# A nanobody against a bacterial orphan protein

Target, a bacterial orphan protein or one domain of it: MNRKVRGSNFMVTSNFWNNEFPDGEYSKSADEMQYINRILSTVAAQDIPAEKRGQVADYILFSLRHETIESAFKDKLEYLLVQLQEFQAK

Starting nanobody, numbered sequentially along its chain: DVQLQESGGGLVQAGGSLRLSCAASGSLSGFLLVGWWRQAPGKEREFVARIRLDGDTDLADSVKGRFTISIDSAENTLALQMNRLKPEDTAVYYCFALGRHSYWGQGTQVTVSS

Predicted structure:
């Protein structure tokens, strides 16, 4: 299992999606959400494994409604959510 | 299910003004974000202006100082006041709301003659 690099130089690894969006329901702390939001602000919808896209869209919606998010990341998360919602509508 | 309906488009001379309105079948204050996008012939849809749930607003650089976005809570309408219009503002303008789903209006044509 690959260890994640924390901080401003985050890298998306092949294991990130399984670690942060495992099968089943898992609660996330505010610190975990800030970490995930920072990484999600760097990806496009096609970078997300197809089987995880629903979970990620649900997560972003929840995060945007309930968490204080840095302005710079908020625009990117909103854009990603729209892409996922329009992608999933098919 | 939310329906968005734009109005107020039309033909106007360069330098003129128009006010677009968007009526929503549900409360606009319940969305993460509401706003306006536009699409000119042969171009991709582009951002114009938006208001977030917390009141934070932003406008595209090309329209700052000329356009104003607002919500009329009493009428439950989203408005776009467009002043000092230019021919490059010619486009179909779409009302947009982001919540559990992405909602788009049908669009209203704005044409600015030189």
């Amino acid at each position: 299992m690959n260890r994640k690099v924390r901080g401003s130089n985050f890298m998306v690894t092949s294991n990130f999606w399984n670690n942060e969006f495992p099968d089943g329901e898992y609660s996330k702390s505010a610190d975990e959400m800030q970490y995930i939001n920072r990484i999600l602000s760097t990806v496009a919808a096609q970078d997300i494994p197809a089987e995880k896209r629903g979970q990620v869209a649900d997560y972003i919606l929840f995060s945007l409604r309930h968490e204080t998010i840095e302005s710079a990341f908020k625009d990117k998360l909103e854009y990603l959510l729209v892409q996922l919602q329009e992608f999933q509508a098919k | 299910d939310v329906q968005l309906q734009e109005s107020g488009g039309g033909l106007v001379q360069a330098g003129g003004s128009l006010r677009l309105s968007c009526a929503a079948s549900g409360s606009l204050s319940g969305f993460l974000l509401v706003g306006w996008w536009r699409q000119a012939p042969g171009k991709e849809r582009e951002f114009v202006a938006r208001i977030r749930l917390d009141g934070d607003t932003d406008l595209a650089d090309s329209v700052k100082g000329r356009f104003t976005i607002s919500i009329d809570s009493a009428e439950n309408t989203l408005a776009l006041q467009m002043n000092r219009l230019k021919p490059e503002d010619t486009a179909v303008y779409y009302c947009f709301a982001l919540g559990r789903h992405s909602y788009w209006g049908q669009g209203t044509q704005v044409t600015v003659s030189s």

All structures and binding effects described here are computed predictions that only experiments could confirm.

## CDR1, CDR2 and their neighbors

The first step combines L32I in CDR1 with D58G in CDR2, and the pair is expected to enhance affinity. Binder D58 sits near target D75, so glycine, which makes no lasting contact, probably relieves a repulsion between two acids. I32 keeps the leucine's hydrophobic contacts with target L61 and L64, though not the one with R65. Elsewhere, binder L33 and W37 come to rest against target E78 and Y79 respectively, while binder G30 loses a backbone hydrogen bond to target R65. Neither mutation can be credited alone, and both enter the running best.

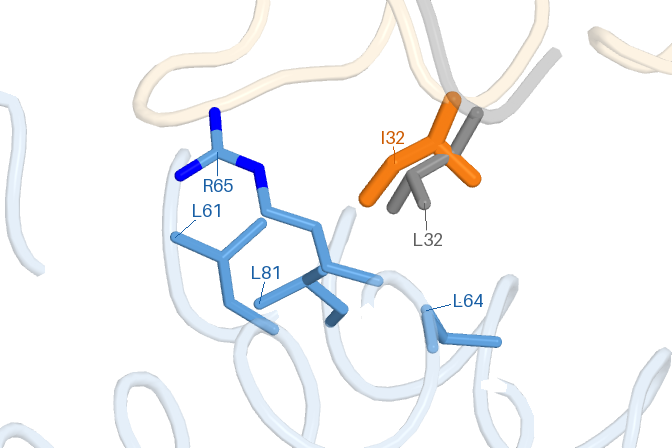
L32I is shown with the old side chain in gray, the new one in orange, and target L61, L64, R65 and L81 in blue. These views use one predicted model apiece and draw its polar contacts as dashes; the description keeps to bonds found in a majority of the models.

With R52E in CDR2 and F96I in CDR3, the second step underperforms the running best in silico by a wide margin. Binder R52 lies along target K74 and forms salt bridges with D75 and E78, while binder F96 covers target V82. The variant cannot be placed reliably on the target. A glutamate facing two acids is a likely liability, although losing the aromatic ring may also matter.

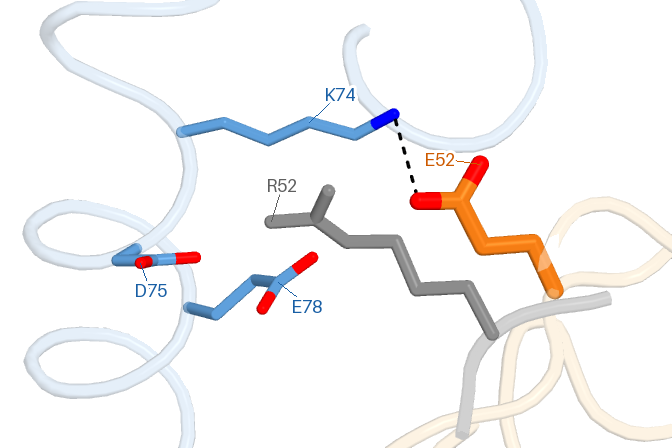
R52E is shown beside target K74, D75 and E78.

The third step, I32T with L33P in CDR1, is predicted to impair binding severely. In the running best, I32 touches target L61 and L64, and L33 leans on target E78; no dependable arrangement emerges for their replacements. Threonine brings a hydroxyl to a nonpolar patch, and proline restricts the backbone, so either could unsettle the loop.

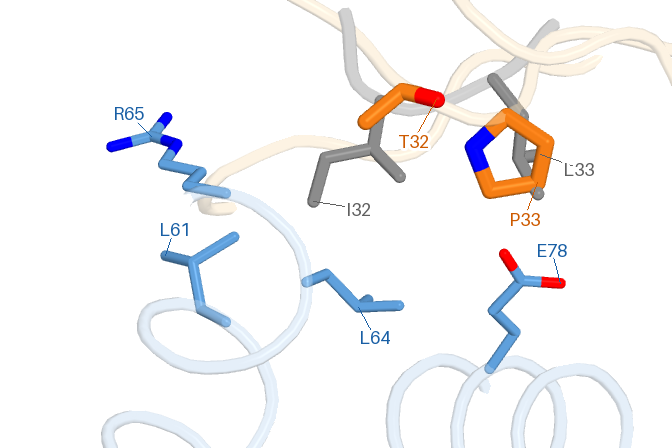
I32T and L33P appear with target L61, L64, R65 and E78.

L33F in CDR1 and S102T in CDR3 make up the fourth step, which is expected to give a much weaker binder. The mutations replace a leucine resting on target E78 and a serine whose backbone and side chain both hydrogen-bond to target Q85. Each adds bulk, but the modelled complex is too uncertain to show which is at fault.

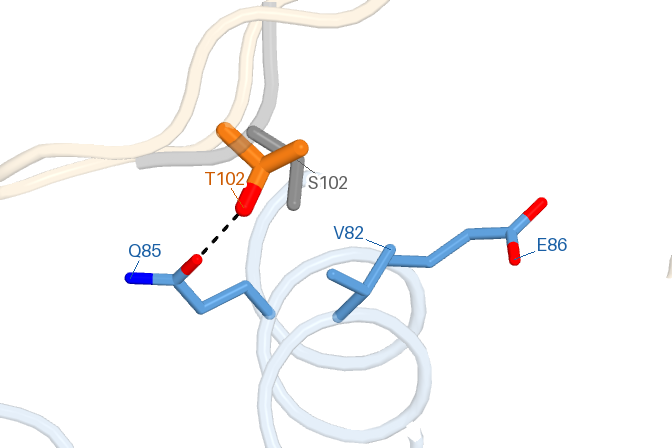
S102T is drawn with target V82, Q85 and E86.

The fifth step makes L33F alone, and it too falls far short of the running best in silico, with no well-defined binding mode. Phenylalanine is therefore enough to cause a large loss. Its rigid ring may not fit the space beside target E78 that leucine occupies.

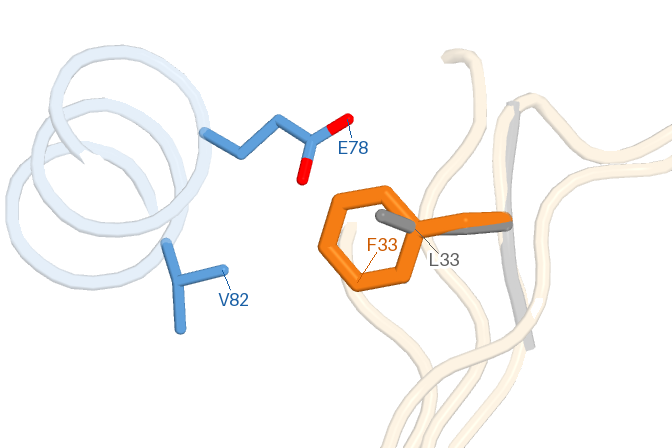
L33F is seen next to target E78 and V82.

In the sixth step, R50L in CDR2 is expected to reduce affinity sharply. Binder R50 forms a salt bridge with target D75, and leucine has neither the charge nor the reach to reproduce it. The variant finds no convincing position on the target, which suggests that this ion pair helps to anchor the nanobody.

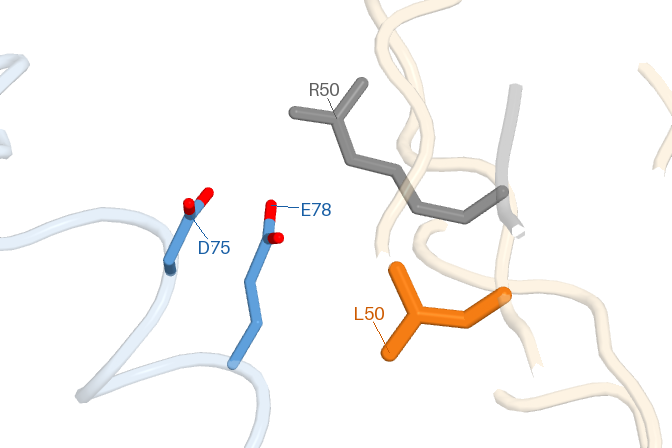
R50L is shown with target D75 and E78.

The seventh step pairs I32G in CDR1 with F96G in CDR3 and greatly underperforms in silico. It removes the side chains that meet target L61 and L64 at one site and V82 at another, and the nanobody's placement becomes uncertain. Lost hydrophobic surface and a looser backbone are both plausible causes.

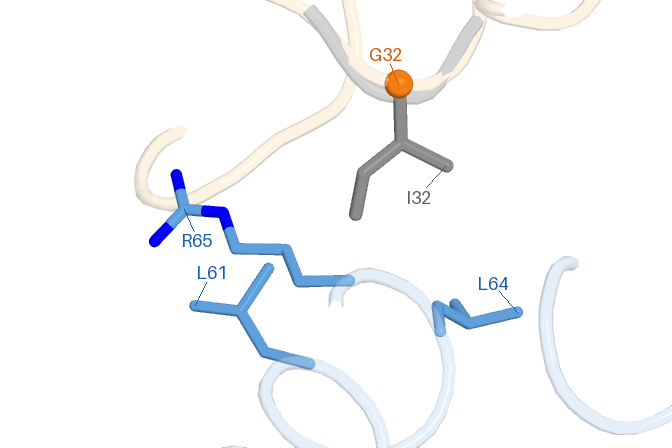
I32G is shown near target L61, L64 and R65, with the variant laid onto the earlier design's pose.

R50Y in CDR2, the eighth step, is predicted to impair binding badly. Tyrosine can donate a hydrogen bond, but it cannot replace arginine's salt bridge with target D75, and no reliable complex results. Taken with R50L, this points to a need for positive charge that bulk or a hydroxyl does not meet.

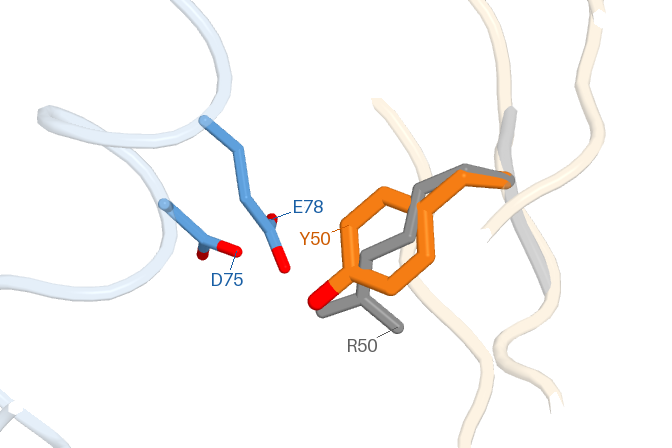
R50Y is shown near target D75 and E78, with the variant superimposed on the earlier design's pose.

## The loops facing target E78 and Q85

The ninth step combines L33N in CDR1 with S102T in CDR3 and leaves predicted affinity about the same. N33 hydrogen-bonds to target E78, which leucine only touches, and binder I32 now reaches E78 as well. T102 preserves the serine's hydrogen bonds to target Q85, but binder F96 loses contact with target V82. The gains and the loss may cancel, and neither mutation is kept at this step.

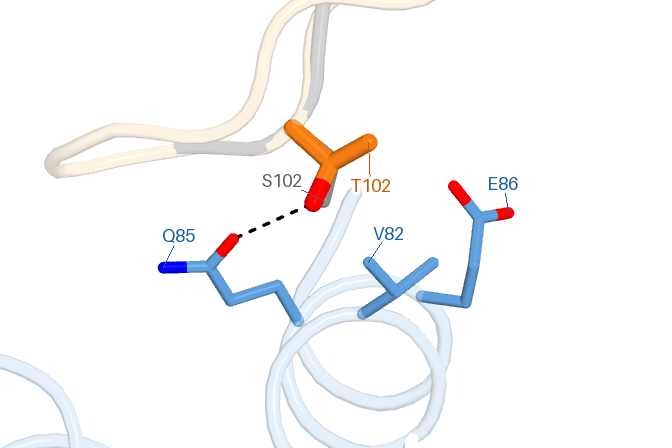
S102T appears alongside target V82, Q85 and E86.

A far weaker binder is expected from the tenth step, F96S with G99M, both in CDR3. In the running best, F96 lies against target V82 and the backbone of G99 hydrogen-bonds to target Q85. Serine gives up a large nonpolar surface, while methionine adds a side chain where there is none. Without a trustworthy structure or single mutants, their effects cannot be separated.

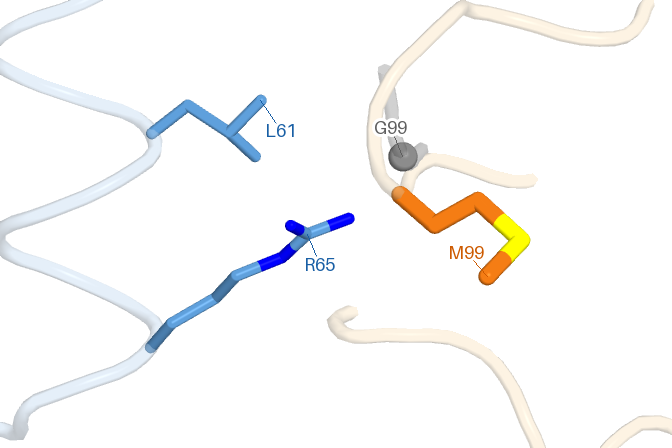
G99M is drawn with target L61 and R65.

The eleventh step, L33N by itself, is predicted to improve binding and becomes the running best. The hydrogen bond from N33 to target E78 returns, as does the contact between binder I32 and E78, and this time binder F96 stays on target V82. An amide donor plausibly suits the carboxylate better than leucine or phenylalanine does. Comparison with the ninth step suggests that S102T offsets this benefit.

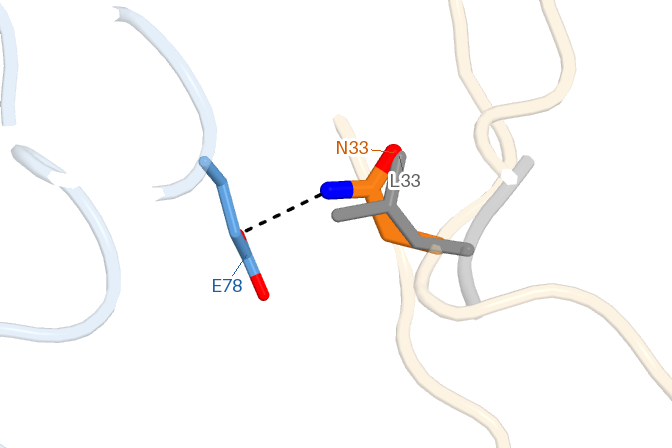
L33N is shown beside target E78.

I32K and N33S, both in CDR1, form the twelfth step and are expected to reduce affinity greatly. In the model of the running best, I32 nestles among target L61, L64, R65 and E78, and N33 bonds to E78. The variant has no settled orientation. Lysine would put a charge beside two leucines and an arginine, and serine may be too short to reach the glutamate.

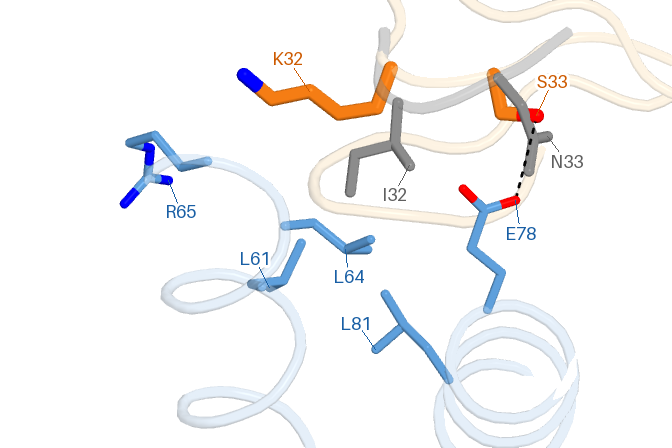
I32K and N33S appear with target L61, L64, R65, E78 and L81.

The thirteenth step introduces G99Y and S102N in CDR3 and outperforms the running best in silico, so both are carried forward. Y99 keeps the backbone hydrogen bond to target Q85, lays its ring against L61 and R65, and adds a hydrogen bond to R65. Where S102 bonds only to target Q85, N102 bonds to Q85, E86 and the backbone of V82, and also rests against V82. The backbone bonds from binder positions 100 and 102 to Q85 disappear, but the broader set of contacts seems to outweigh them.

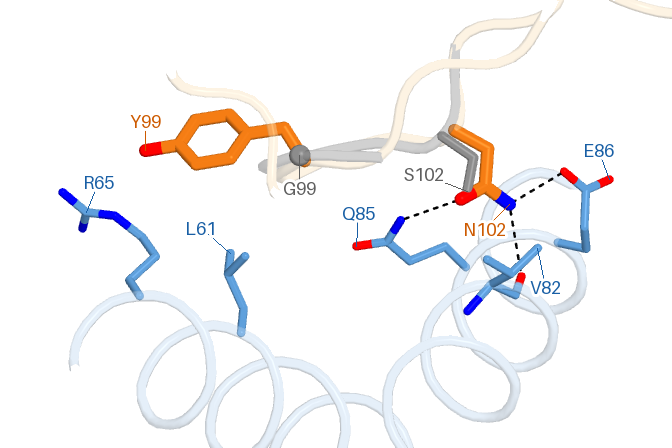
S102N and G99Y are shown among target L61, R65, V82, Q85 and E86.

The fourteenth step, the reversion N102S, is predicted to impair binding heavily. Serine again bonds only to target Q85, giving up V82 and E86. Binder R100 regains its backbone bond to Q85, but binder Y99 slips away from target L61. Asparagine thus matters in the presence of Y99, perhaps because its longer, branched amide links several target groups and helps position the loop.

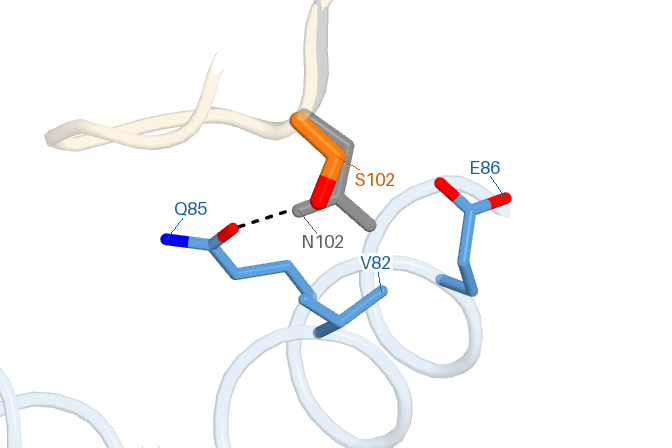
N102S is seen with target V82, Q85 and E86.

N102V, at the same CDR3 position in the fifteenth step, is expected to yield a much weaker binder. Valine could in principle touch target V82, but its side chain cannot make the asparagine's hydrogen bonds to Q85, E86 or the V82 backbone. The complex becomes poorly defined, consistent with a site that depends on polar contacts.

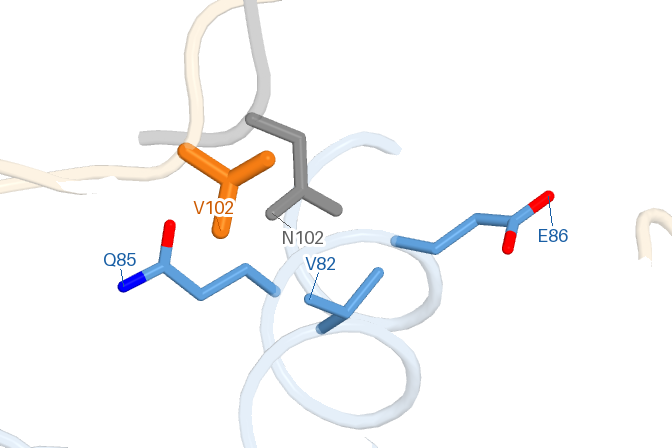
N102V is drawn next to target V82, Q85 and E86.

## The helical face from target D75 to E86

The sixteenth step, R50I in CDR2, strongly underperforms in silico. Isoleucine removes the charge that pairs with target D75, and no credible docked arrangement remains. Leucine, tyrosine and isoleucine differ in shape but are all neutral, so the missing salt bridge is the simplest shared explanation.

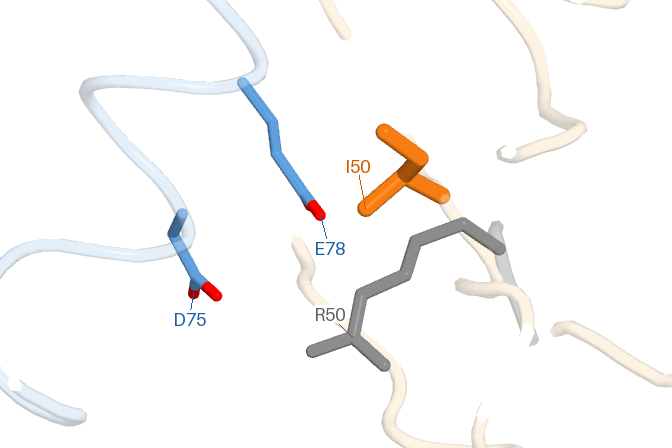
R50I appears with target D75 and E78.

F96L and L98H in CDR3, the seventeenth step, are expected to reduce affinity steeply. Binder F96 and L98 converge on target V82, with L98 also meeting E78 and L81. Leucine offers less surface than phenylalanine, and histidine puts a polar ring into a largely hydrophobic contact. Either could be responsible, and the variant's geometry is too doubtful to decide between them.

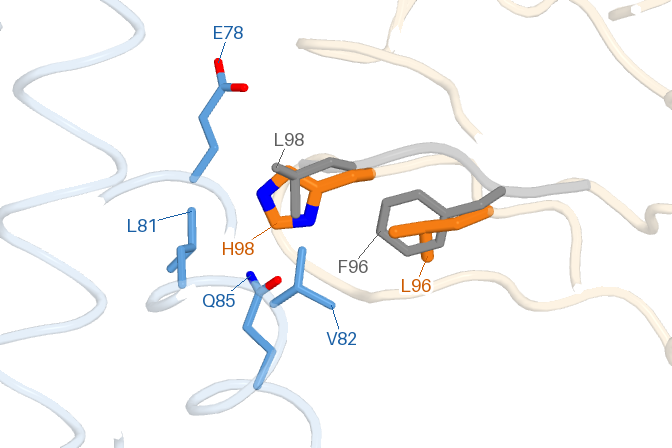
L98H and F96L are shown with target E78, L81, V82 and Q85.

In the eighteenth step, H101G with N102T in CDR3 is predicted to impair binding severely, leaving the nanobody without a clear placement. Binder H101 only grazes target Q85, whereas N102 engages V82, Q85 and E86. The other substitutions at 102 make the lost amide the likelier cause, though glycine at 101 could also loosen the loop.

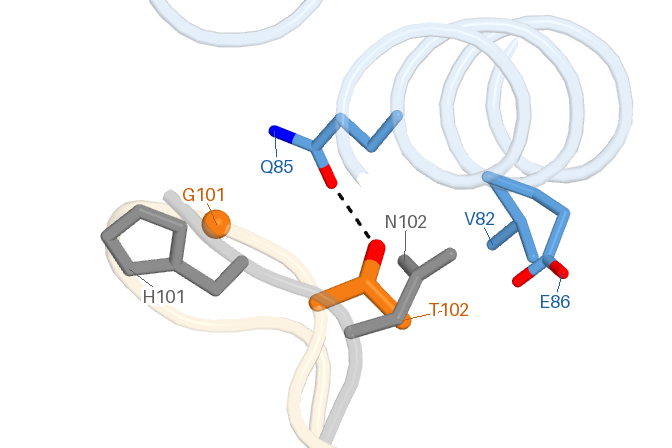
N102T and H101G are drawn with target V82, Q85 and E86.

The nineteenth step, L98I in CDR3, is expected to give a far weaker binder. Leucine fits against target E78, L81 and V82, but its isomer yields no reliable complex. Since the two have similar size and hydrophobicity, moving the branch closer to the backbone probably disturbs either that fit or the shape of the loop.

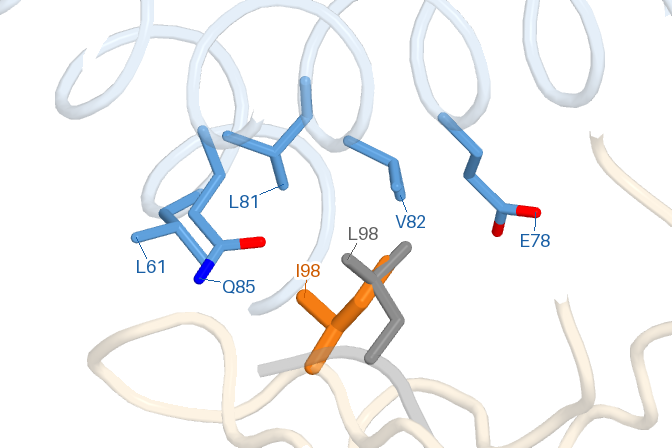
L98I is seen among target L61, E78, L81, V82 and Q85.

## The whole interface

The best design overall comes from the thirteenth step. It carries L32I, L33N, D58G, G99Y and S102N, has a confidently modelled interface, and is expected to be a much stronger binder than the starting nanobody.

Final sequence: DVQLQESGGGLVQAGGSLRLSCAASGSLSGFINVGWWRQAPGKEREFVARIRLDGDTGLADSVKGRFTISIDSAENTLALQMNRLKPEDTAVYYCFALYRHNYWGQGTQVTVSS

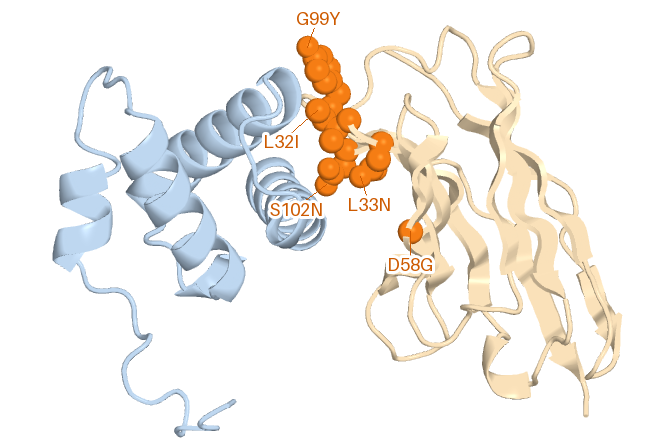
The whole final complex is shown with the target in pale blue, the binder in pale orange, and the side chains that differ from the start as orange spheres.

Opposite target D75 and E78, the predictions favor positive charge and hydrogen-bond donors: arginine at binder positions 50 and 52, and asparagine at 33. Single mutations argue against neutral residues at 50 and phenylalanine at 33. The case against acids at 52 and 58 is chemically reasonable but rests on paired mutations.

Against target L61, L64, L81 and V82, they favor hydrophobic side chains of particular shapes: isoleucine at binder position 32, phenylalanine at 96 and leucine at 98, with tyrosine at 99 spanning target L61 and R65. Framework W37 adds contacts with target Y79 and V82. Variants with small or polar residues at 32, or smaller ones at 96, all fare poorly, though each carries a second mutation. At 98, even isoleucine is disfavored.

Around target Q85 and E86, they favor a hydrogen-bond network built on asparagine at binder position 102, supported by the backbone of Y99 and by framework W104. With Y99 in place, the predictions advise against serine, valine and probably threonine at 102, preferring an amide that can reach target V82, Q85 and E86 together.